# Reviewing mutations in a helical minibinder against ribonuclease Z

A glutamate on a loop of bacterial ribonuclease Z stands out in a binding site otherwise built largely from nonpolar residues, with a few amide and basic side chains among them. The starting design, a 68-residue minibinder, lay across this site with two helices.

Target sequence: MSVRVVFLGTGSGKPMAHRGVASLGIFRQGKLYLFDCGEGTQVQLSRSSLRSGALESIFLTHFHGDHVNGLPGFAGSLTLNRREEALGLYGPVGLNQWLKTLRDLHILWPSFPINVHENTKPGVVYEEEDFHIEIAPLRHRIETWGYALVEKPRPGRFDVNAARALGVPSGPMFGKLQRGESVTLEDGRTIAPEDVLGPDRPGLKIAYVSDTSPCDGALQLAEGADLLIHEATYPAGDEKMAHQRGHSTAGDAARCAKKAGAKKLIMTHISQKYLRTDEFVRGARAIFPNSSVAHDLMEYDLTRSDQ

Starting design: MSEKEQLIEMFLNLIESIIAFIEILKEELKQSSNEKKKENLKKLIEFKEKYLKIVIEAVKKLKKEISQ

Predicted starting complex, target first:
Amino acid sequence: MSVRVVFLGTGSGKPMAHRGVASLGIFRQGKLYLFDCGEGTQVQLSRSSLRSGALESIFLTHFHGDHVNGLPGFAGSLTLNRREEALGLYGPVGLNQWLKTLRDLHILWPSFPINVHENTKPGVVYEEEDFHIEIAPLRHRIETWGYALVEKPRPGRFDVNAARALGVPSGPMFGKLQRGESVTLEDGRTIAPEDVLGPDRPGLKIAYVSDTSPCDGALQLAEGADLLIHEATYPAGDEKMAHQRGHSTAGDAARCAKKAGAKKLIMTHISQKYLRTDEFVRGARAIFPNSSVAHDLMEYDLTRSDQ
Amino acid sequence: MSEKEQLIEMFLNLIESIIAFIEILKEELKQSSNEKKKENLKKLIEFKEKYLKIVIEAVKKLKKEISQ
Repeated sequence: MSVRVVFLGTGSGKPMAHRGVASLGIFRQGKLYLFDCGEGTQVQLSRSSLRSGALESIFLTHFHGDHVNGLPGFAGSLTLNRREEALGLYGPVGLNQWLKTLRDLHILWPSFPINVHENTKPGVVYEEEDFHIEIAPLRHRIETWGYALVEKPRPGRFDVNAARALGVPSGPMFGKLQRGESVTLEDGRTIAPEDVLGPDRPGLKIAYVSDTSPCDGALQLAEGADLLIHEATYPAGDEKMAHQRGHSTAGDAARCAKKAGAKKLIMTHISQKYLRTDEFVRGARAIFPNSSVAHDLMEYDLTRSDQ
Repeated sequence: MSEKEQLIEMFLNLIESIIAFIEILKEELKQSSNEKKKENLKKLIEFKEKYLKIVIEAVKKLKKEISQ
């Protein structure tokens, strides 16, 4: 089953007709994970292949308005649609107080529980049986976290010829070995799964490096990623100005992808000043050829290596 | 800047974002010829305008608390 990334808002600052503001969705095995929630996210979601009913959790990078301003209205919309399921909400320290203030001012009245998790240290913040989401600090003007969704390795392929050569009879014992259970043959020998399975098969890694100038946290998140999603607010060549503002250029994003050994770079968080992105793509591809710029409602499907 | 003043600045930024989005929706409504799409846009604009009013009232409340 593929993992789908949907770019819901790809611009910076305020929403514009050609680019909404920061949000992307990762859809995996029937569940939706949102990263940032800028104004208009609920509308972009309704225009996408994603459904709000699948929403499991929202992960906020930082408290700048273009990453969080859509949340109160989105929660209101979910309440009007009579959501009852709990919503996970992750973000910087201060998230609890922000929600309390919104409630006290009658801006937010959700029909459903919000389970708040304030990010305090690098590492895993969300864990399921077969994947986790981890965080690292980014270099921005306020406390900012990047995120990576990291799948656990899958068991290696079953080698029928090896199993037969060891005397394993066809049938239930093959299934036990495939599930990682040892079997005992009629002659008393024990066959371990390692004897008949190939090497573990890697899972997918998707890194989301939001607002930042170049930093070690970005490289850590991007390391070995199948997909690096990185801000590129400004085109290559504007590094001094970008870094002073706590941002990256297309060149910075491409250097991060190259250094980290990522397989693909998709740039987002484009300054609304730029209607055309040819310069961004050229600048990035000069450093890291497998680079592109996202557009609103762009979908990208990741498939796992069979090997 | 005090915590209340920082909060007011955050909500003024929110107000600006909502207004910008409403203007995008209104321009889309003006250009649409599909009646079902137009009806949905009108409902969405109405929802956002009600939300905007709530946030504006919250800012007014916070400003009064500071001035007193």

All structures and binding effects described here were computed, and none was measured. Each trial applied one or more binder mutations to the running best and was compared with it.

## I24F

Ile24, on binder helix 1, packed against the target's Pro15, Met16 and Ala17. Phenylalanine here was predicted to be strongly deleterious. No reliable binding pose emerged, suggesting that this loop leaves too little room for a rigid ring.

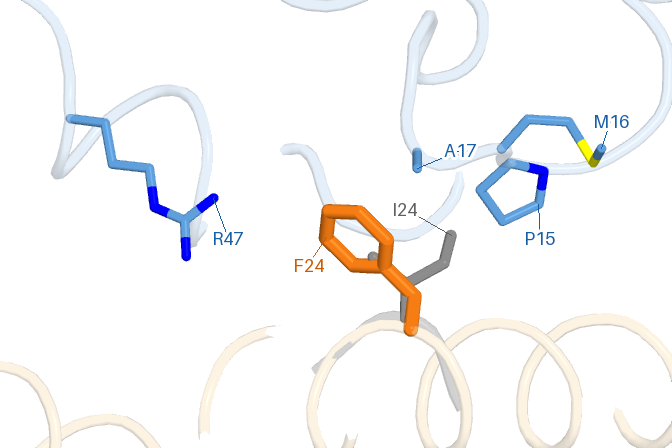
I24F (old side chain gray, new orange) laid onto the earlier pose, with target Pro15, Met16, Ala17 and Arg47 in blue. Throughout, dashed lines are the polar contacts of just the one model drawn; the text follows the consensus of the predictions, so the two can differ.

## L25D

Binder Leu25, also on helix 1, only grazed the target's Arg47. Its mutation to aspartate was predicted to destabilize the complex severely, leaving the binder's placement uncertain. Although aspartate can pair with arginine, its charge and poor helix propensity may have cost more than any pairing offered.

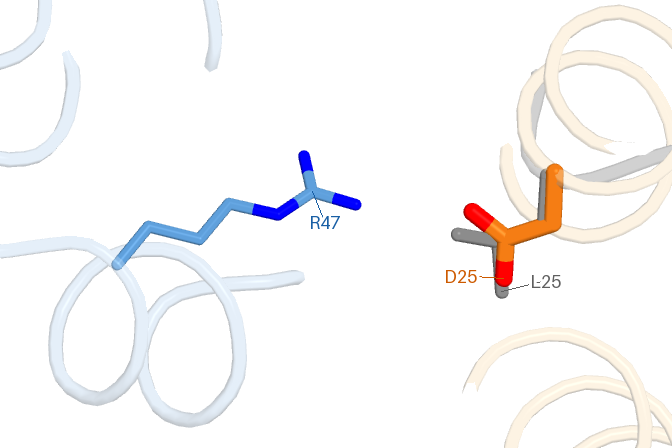
L25D laid onto the earlier pose beside target Arg47.

## F21L

Phe21 of helix 1 covered the target's Pro15, Glu39, Gly40 and Val43. Leucine was predicted to be beneficial, and F21L became the running best. Leu21 packed only on Glu39, but binder Leu14 also reached that glutamate, binder Glu16 met target Lys14, and the backbone of binder Met10 hydrogen-bonded to target Asn69. Some other contacts lapsed. The smaller side chain probably let the helix settle differently.

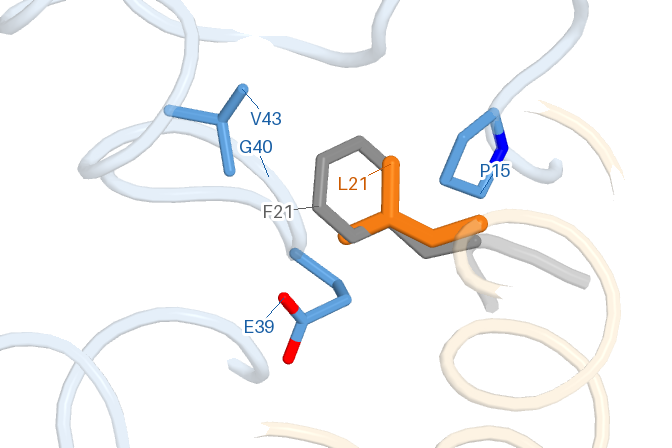
F21L with target Pro15, Glu39, Gly40 and Val43.

## E16D

The binder's Glu16 packed against the target's Lys14 and formed a salt bridge with it. Shortening it to aspartate was predicted to be neutral, and the glutamate stayed. Asp16 kept the bridge without the packing, so the extra methylene apparently added little.

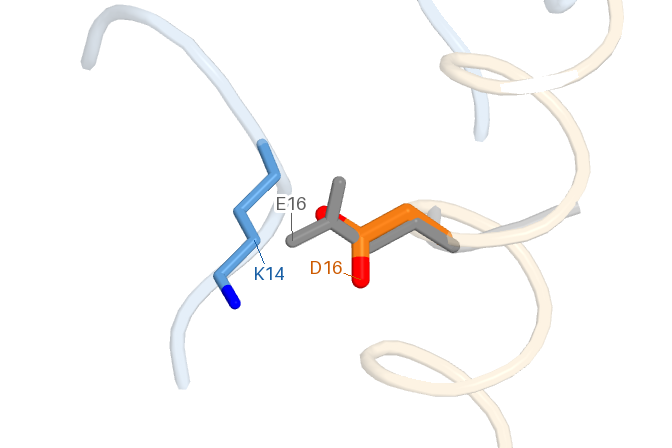
E16D with target Lys14.

## L21R

Binder Leu21, resting on the target's Glu39, was changed to arginine. A large destabilization was predicted, with no dependable pose. Despite the nearby acid, a long charged side chain seems ill suited to a position also bordered by target Pro15 and Val43.

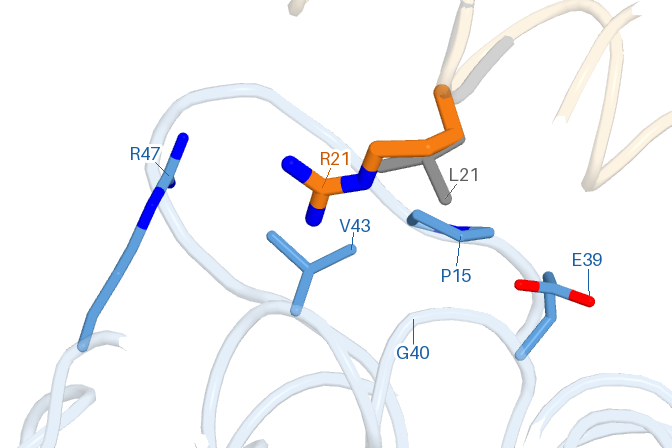
L21R laid onto the earlier pose near target Pro15, Glu39, Gly40, Val43 and Arg47.

## K48T

From helix 2, binder Lys48 made a salt bridge to the target's Glu39 and a hydrogen bond to its Gln42. Threonine was predicted to be highly deleterious. The complex could not be modelled with confidence, plausibly because threonine is too short to reach either partner.

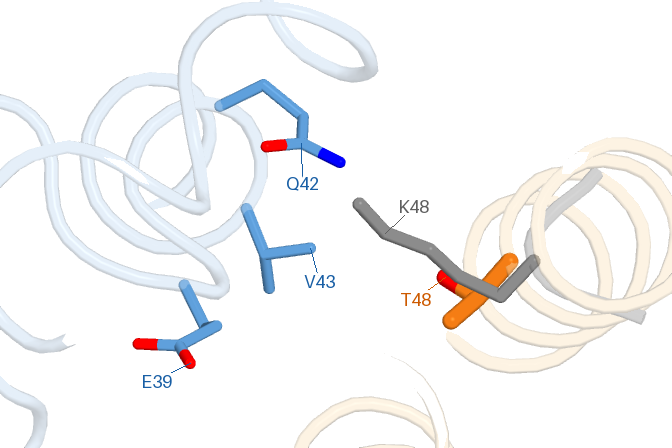
K48T with target Glu39, Gln42 and Val43.

## L14R

Leu14 of binder helix 1 lay against the target's Glu39 and Asn69. Arginine was predicted to destabilize the complex. It packed on target Asn69 and Pro72 instead of pairing with Glu39, and binder Met10 lost its contacts with target Asn69 and Trp98. The longer side chain may have nudged the helix out of place.

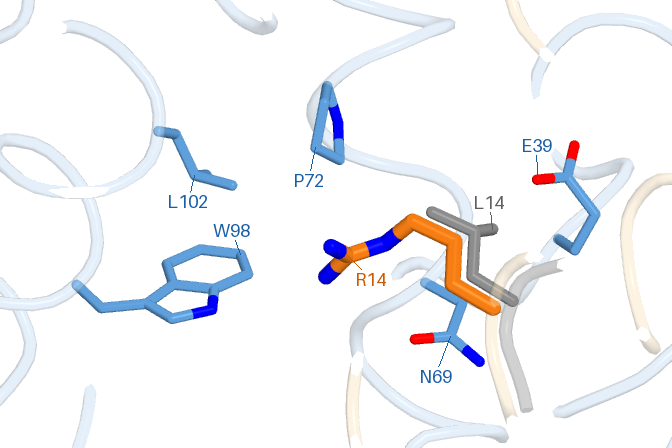
L14R with target Glu39, Asn69, Pro72, Trp98 and Leu102.

## L14S/K48E

This trial changed two binder contacts with the target's Glu39: Leu14, which also touched Asn69, and Lys48, which also bonded to Gln42. The pair was predicted to be neutral and was not kept. Ser14 hydrogen-bonded to Glu39 and still packed on Asn69, while Glu48 lost the salt bridge but retained the Gln42 bond. The bridge was thus dispensable in this combination, perhaps because serine compensated.

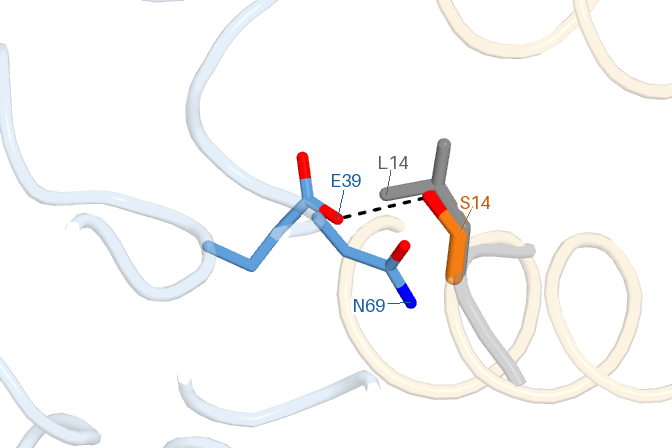
L14S with target Glu39 and Asn69.

## N13A/L25V

Both binder residues sat at the margin, Asn13 brushing the target's Asn69 and Leu25 its Val43 and Arg47. Together the mutations were predicted to be strongly deleterious. The replacements remained marginal, while binder Met10 lost its bond to Asn69 and binder Leu14 left target Glu39. These modest shifts do not explain so large an effect.

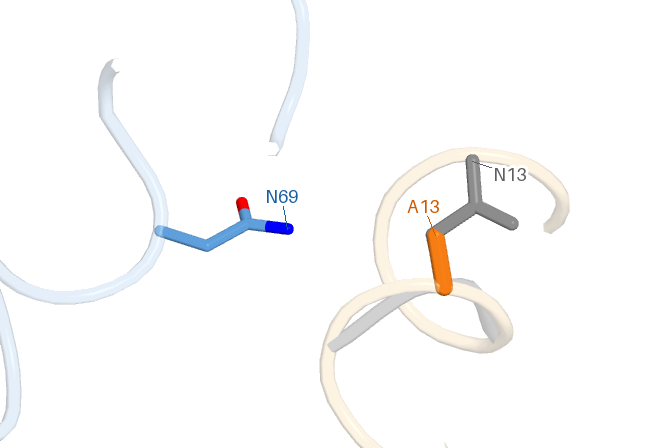
N13A with target Asn69.

## L21K

Lysine replaced binder Leu21, which packed on the target's Glu39. The prediction was severe destabilization, and no convincing pose was found. As with arginine, partly burying a positive charge probably cost more than the glutamate could repay.

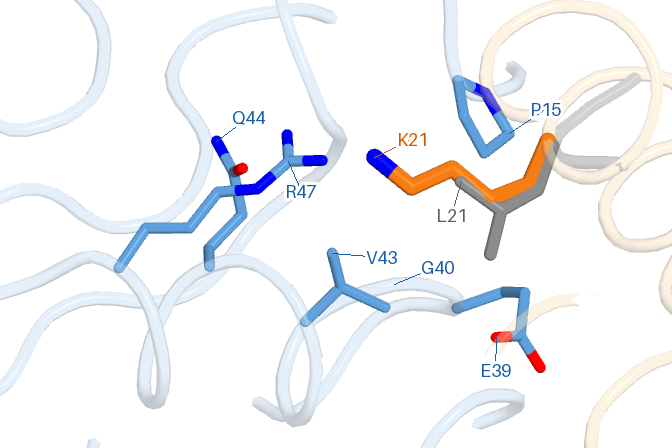
L21K laid onto the earlier pose near target Pro15, Glu39, Gly40, Val43, Gln44 and Arg47.

## L44N/A58W

On binder helix 2, Leu44 packed on the target's Val43, and Ala58 on its Leu105 and Ile107. The double mutation was predicted to be highly deleterious. Trp58 kept both contacts and hydrogen-bonded to the Leu105 backbone, but Asn44 scarcely reached Val43, and helix 1 lost several contacts. Lost nonpolar packing, added bulk or both could be responsible.

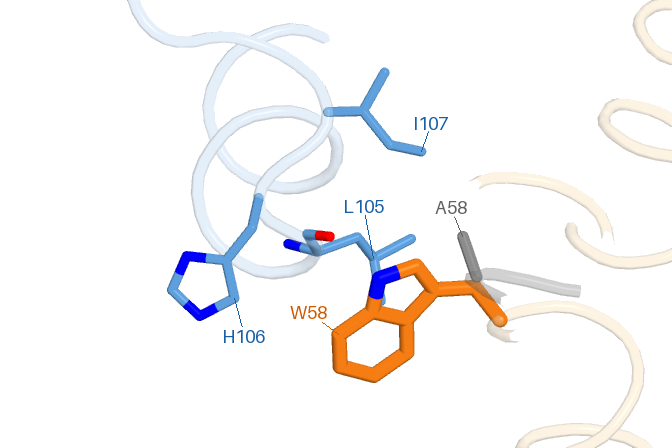
A58W with target Leu105, His106 and Ile107.

## L14Q/S17V

Binder Leu14 touched the target's Glu39 and Asn69, and binder Ser17, a turn away, touched its Pro15 and Glu39. Mutating both was predicted to destabilize the complex greatly. No trustworthy pose remained to separate their effects, though branched valine might crowd a space that suited serine.

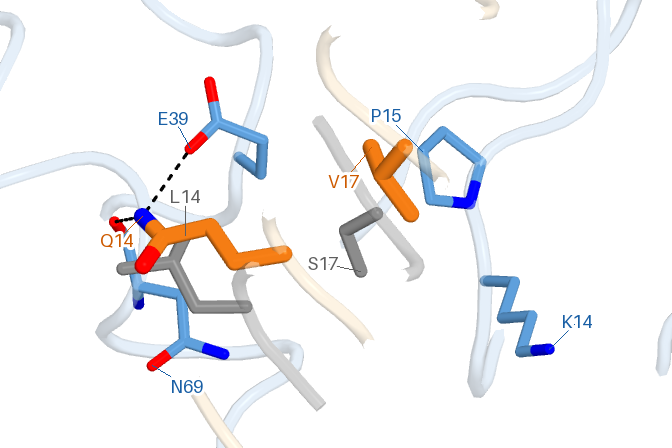
L14Q/S17V with target Lys14, Pro15, Glu39 and Asn69.

## N13H/A58F

Binder Asn13 lightly touched the target's Asn69, while binder Ala58 sat against its Leu105 and Ile107. This pair was predicted to be strongly deleterious. His13 gained hydrogen bonds to target Asn69 and the Gly13 backbone, and Phe58 kept alanine's partners. However, binder Tyr51 left target Gly73 and binder Ile54 left Ile107. The ring at 58 may have propped helix 2 away, although neither mutation was tested alone.

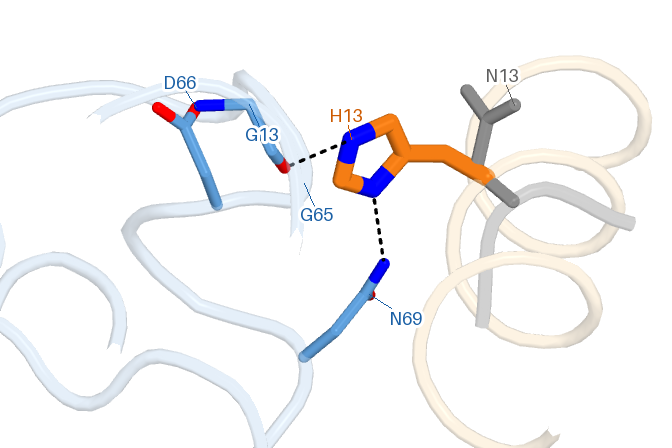
N13H with target Gly13, Gly65, Asp66 and Asn69.

## I18Y/K48Y

Tyrosines replaced binder Ile18, which packed on the target's Glu39, and binder Lys48, which bonded to Glu39 and Gln42. A large destabilization was predicted. Tyr18 made only glancing contact with target Asn69 and Gly73, and Tyr48 packed on target Gln42 and Val43 without either polar bond. Two rings probably fitted poorly around the glutamate.

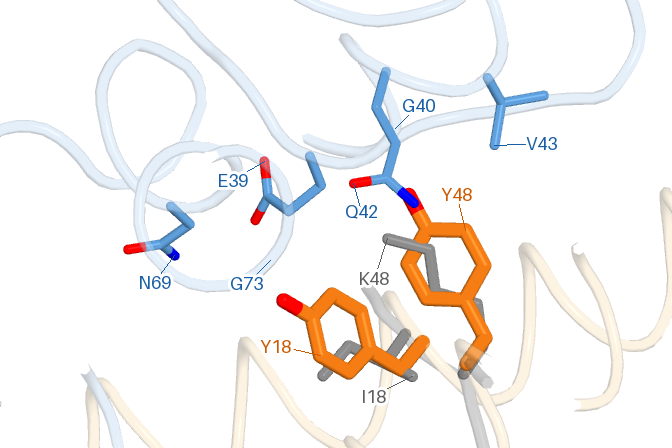
I18Y/K48Y with target Glu39, Gly40, Gln42, Val43, Asn69 and Gly73.

## F11L

Phe11 of binder helix 1 packed on the target's Leu102, Leu105 and Ile107. Leucine was predicted to stabilize the complex, and F11L joined F21L in the running best. Leu11 itself made only light contact, but binder Leu7 reached target Leu105, binder Ser17 bonded to target Asn69, and binder Ala20 met target Pro15. The contacts gained with F21L lapsed. Removing bulk again seems to have let the helix reseat.

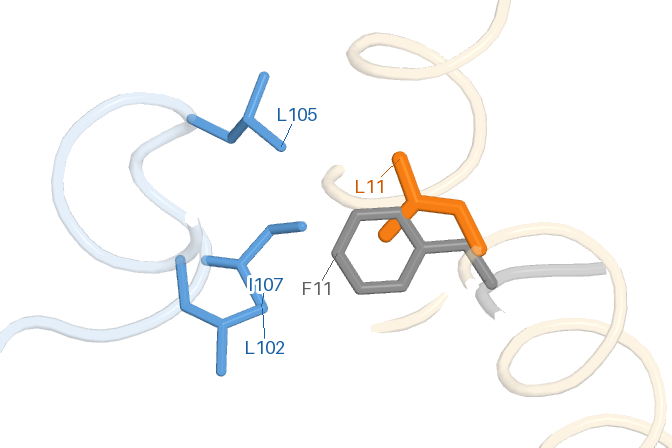
F11L with target Leu102, Leu105 and Ile107.

## K48F

Binder Lys48, still bonded to the target's Glu39 and Gln42, was mutated to phenylalanine. This was predicted to be deleterious. The ring packed on target Gln42 and Val43, and binder Asn13 and Ser17 lost their bonds to target Asn69. Across the variants at 48, a flexible polar side chain that bonds to Gln42 appears to matter more than charge.

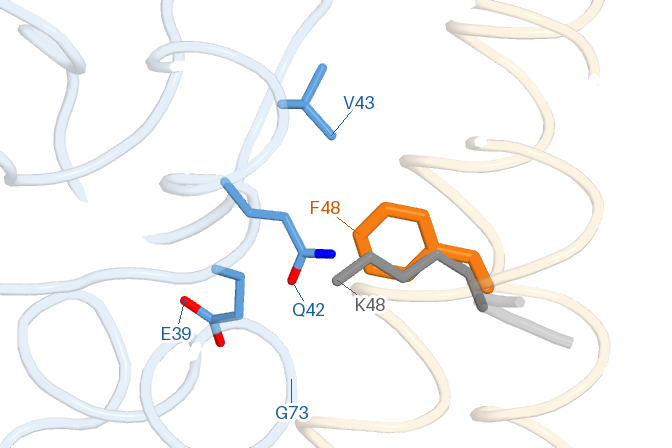
K48F with target Glu39, Gln42, Val43 and Gly73.

## Y51H/E57K

On binder helix 2, Tyr51 packed on the target's Pro72, Gly73 and Ile107, whereas Glu57 had no persistent target contact. The pair was predicted to be beneficial and became the running best. His51 kept Pro72 and Gly73 but gave up Ile107, and Lys57 likewise made no lasting contact. A smaller ring, the charge reversal or both may have helped; the contacts do not settle it.

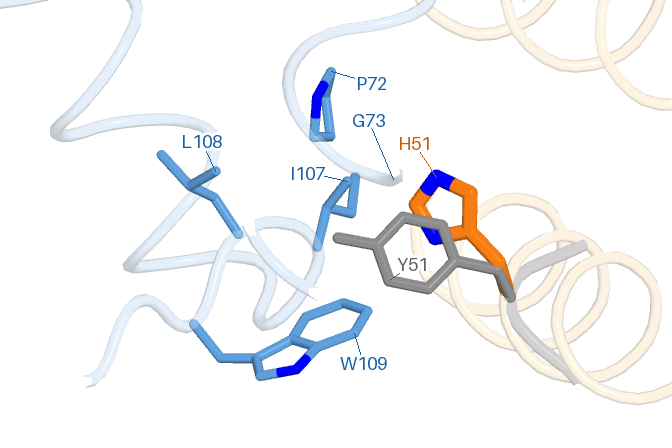
Y51H with target Pro72, Gly73, Ile107, Leu108 and Trp109.

## What the predictions favor at this site

The overall best design carried F11L/F21L/Y51H/E57K. It was predicted to be far more favorable than the start, with a confidently modelled interface.

Final design: MSEKEQLIEMLLNLIESIIALIEILKEELKQSSNEKKKENLKKLIEFKEKHLKIVIKAVKKLKKEISQ

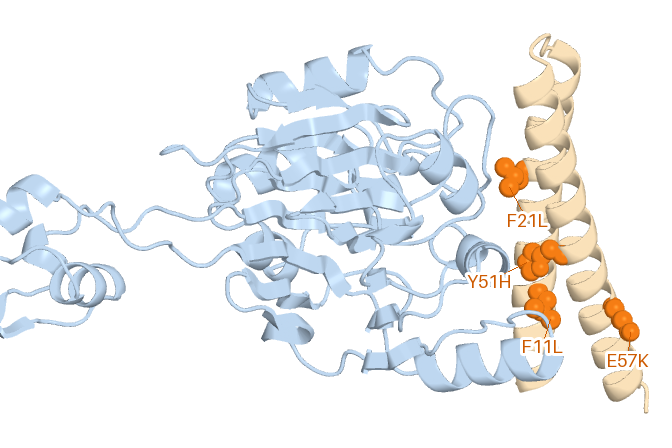
The final complex, with the target pale blue, the binder pale orange and the mutated side chains as orange spheres.

On helix 1, the predictions favor moderate aliphatic side chains: leucine at 11 by the target's Ile107, leucine at 21 over its Glu39 and Gly40, and isoleucine at 24 against its Pro15 loop. Binder Asn13 and Ser17 supply hydrogen bonds to target Asn69, with binder Leu14 packed alongside. Either acid serves at 16, facing target Lys14.

On helix 2, they favor lysine at 48, reaching target Gln42 and Glu39, and histidine at 51 over target Pro72 and Gly73, supported only together with Lys57. Binder Leu44 covers target Val43, while binder Ile54, Val55, Ala58 and Leu62 cover the target's Leu105 and Ile107 patch. Binder Phe47 on target Leu80 and the salt bridge from binder Glu28 to target Arg47 were never varied.

The predictions argue against phenylalanine at 11, 21, 24 or 48, positive charge at 21, arginine at 14, aspartate at 25 and threonine at 48. Large rings at 58 are also suspect, though tried only in pairs. Overall, they favor side chains that let both helices seat well over those that add bulk or merely place an opposite charge nearby.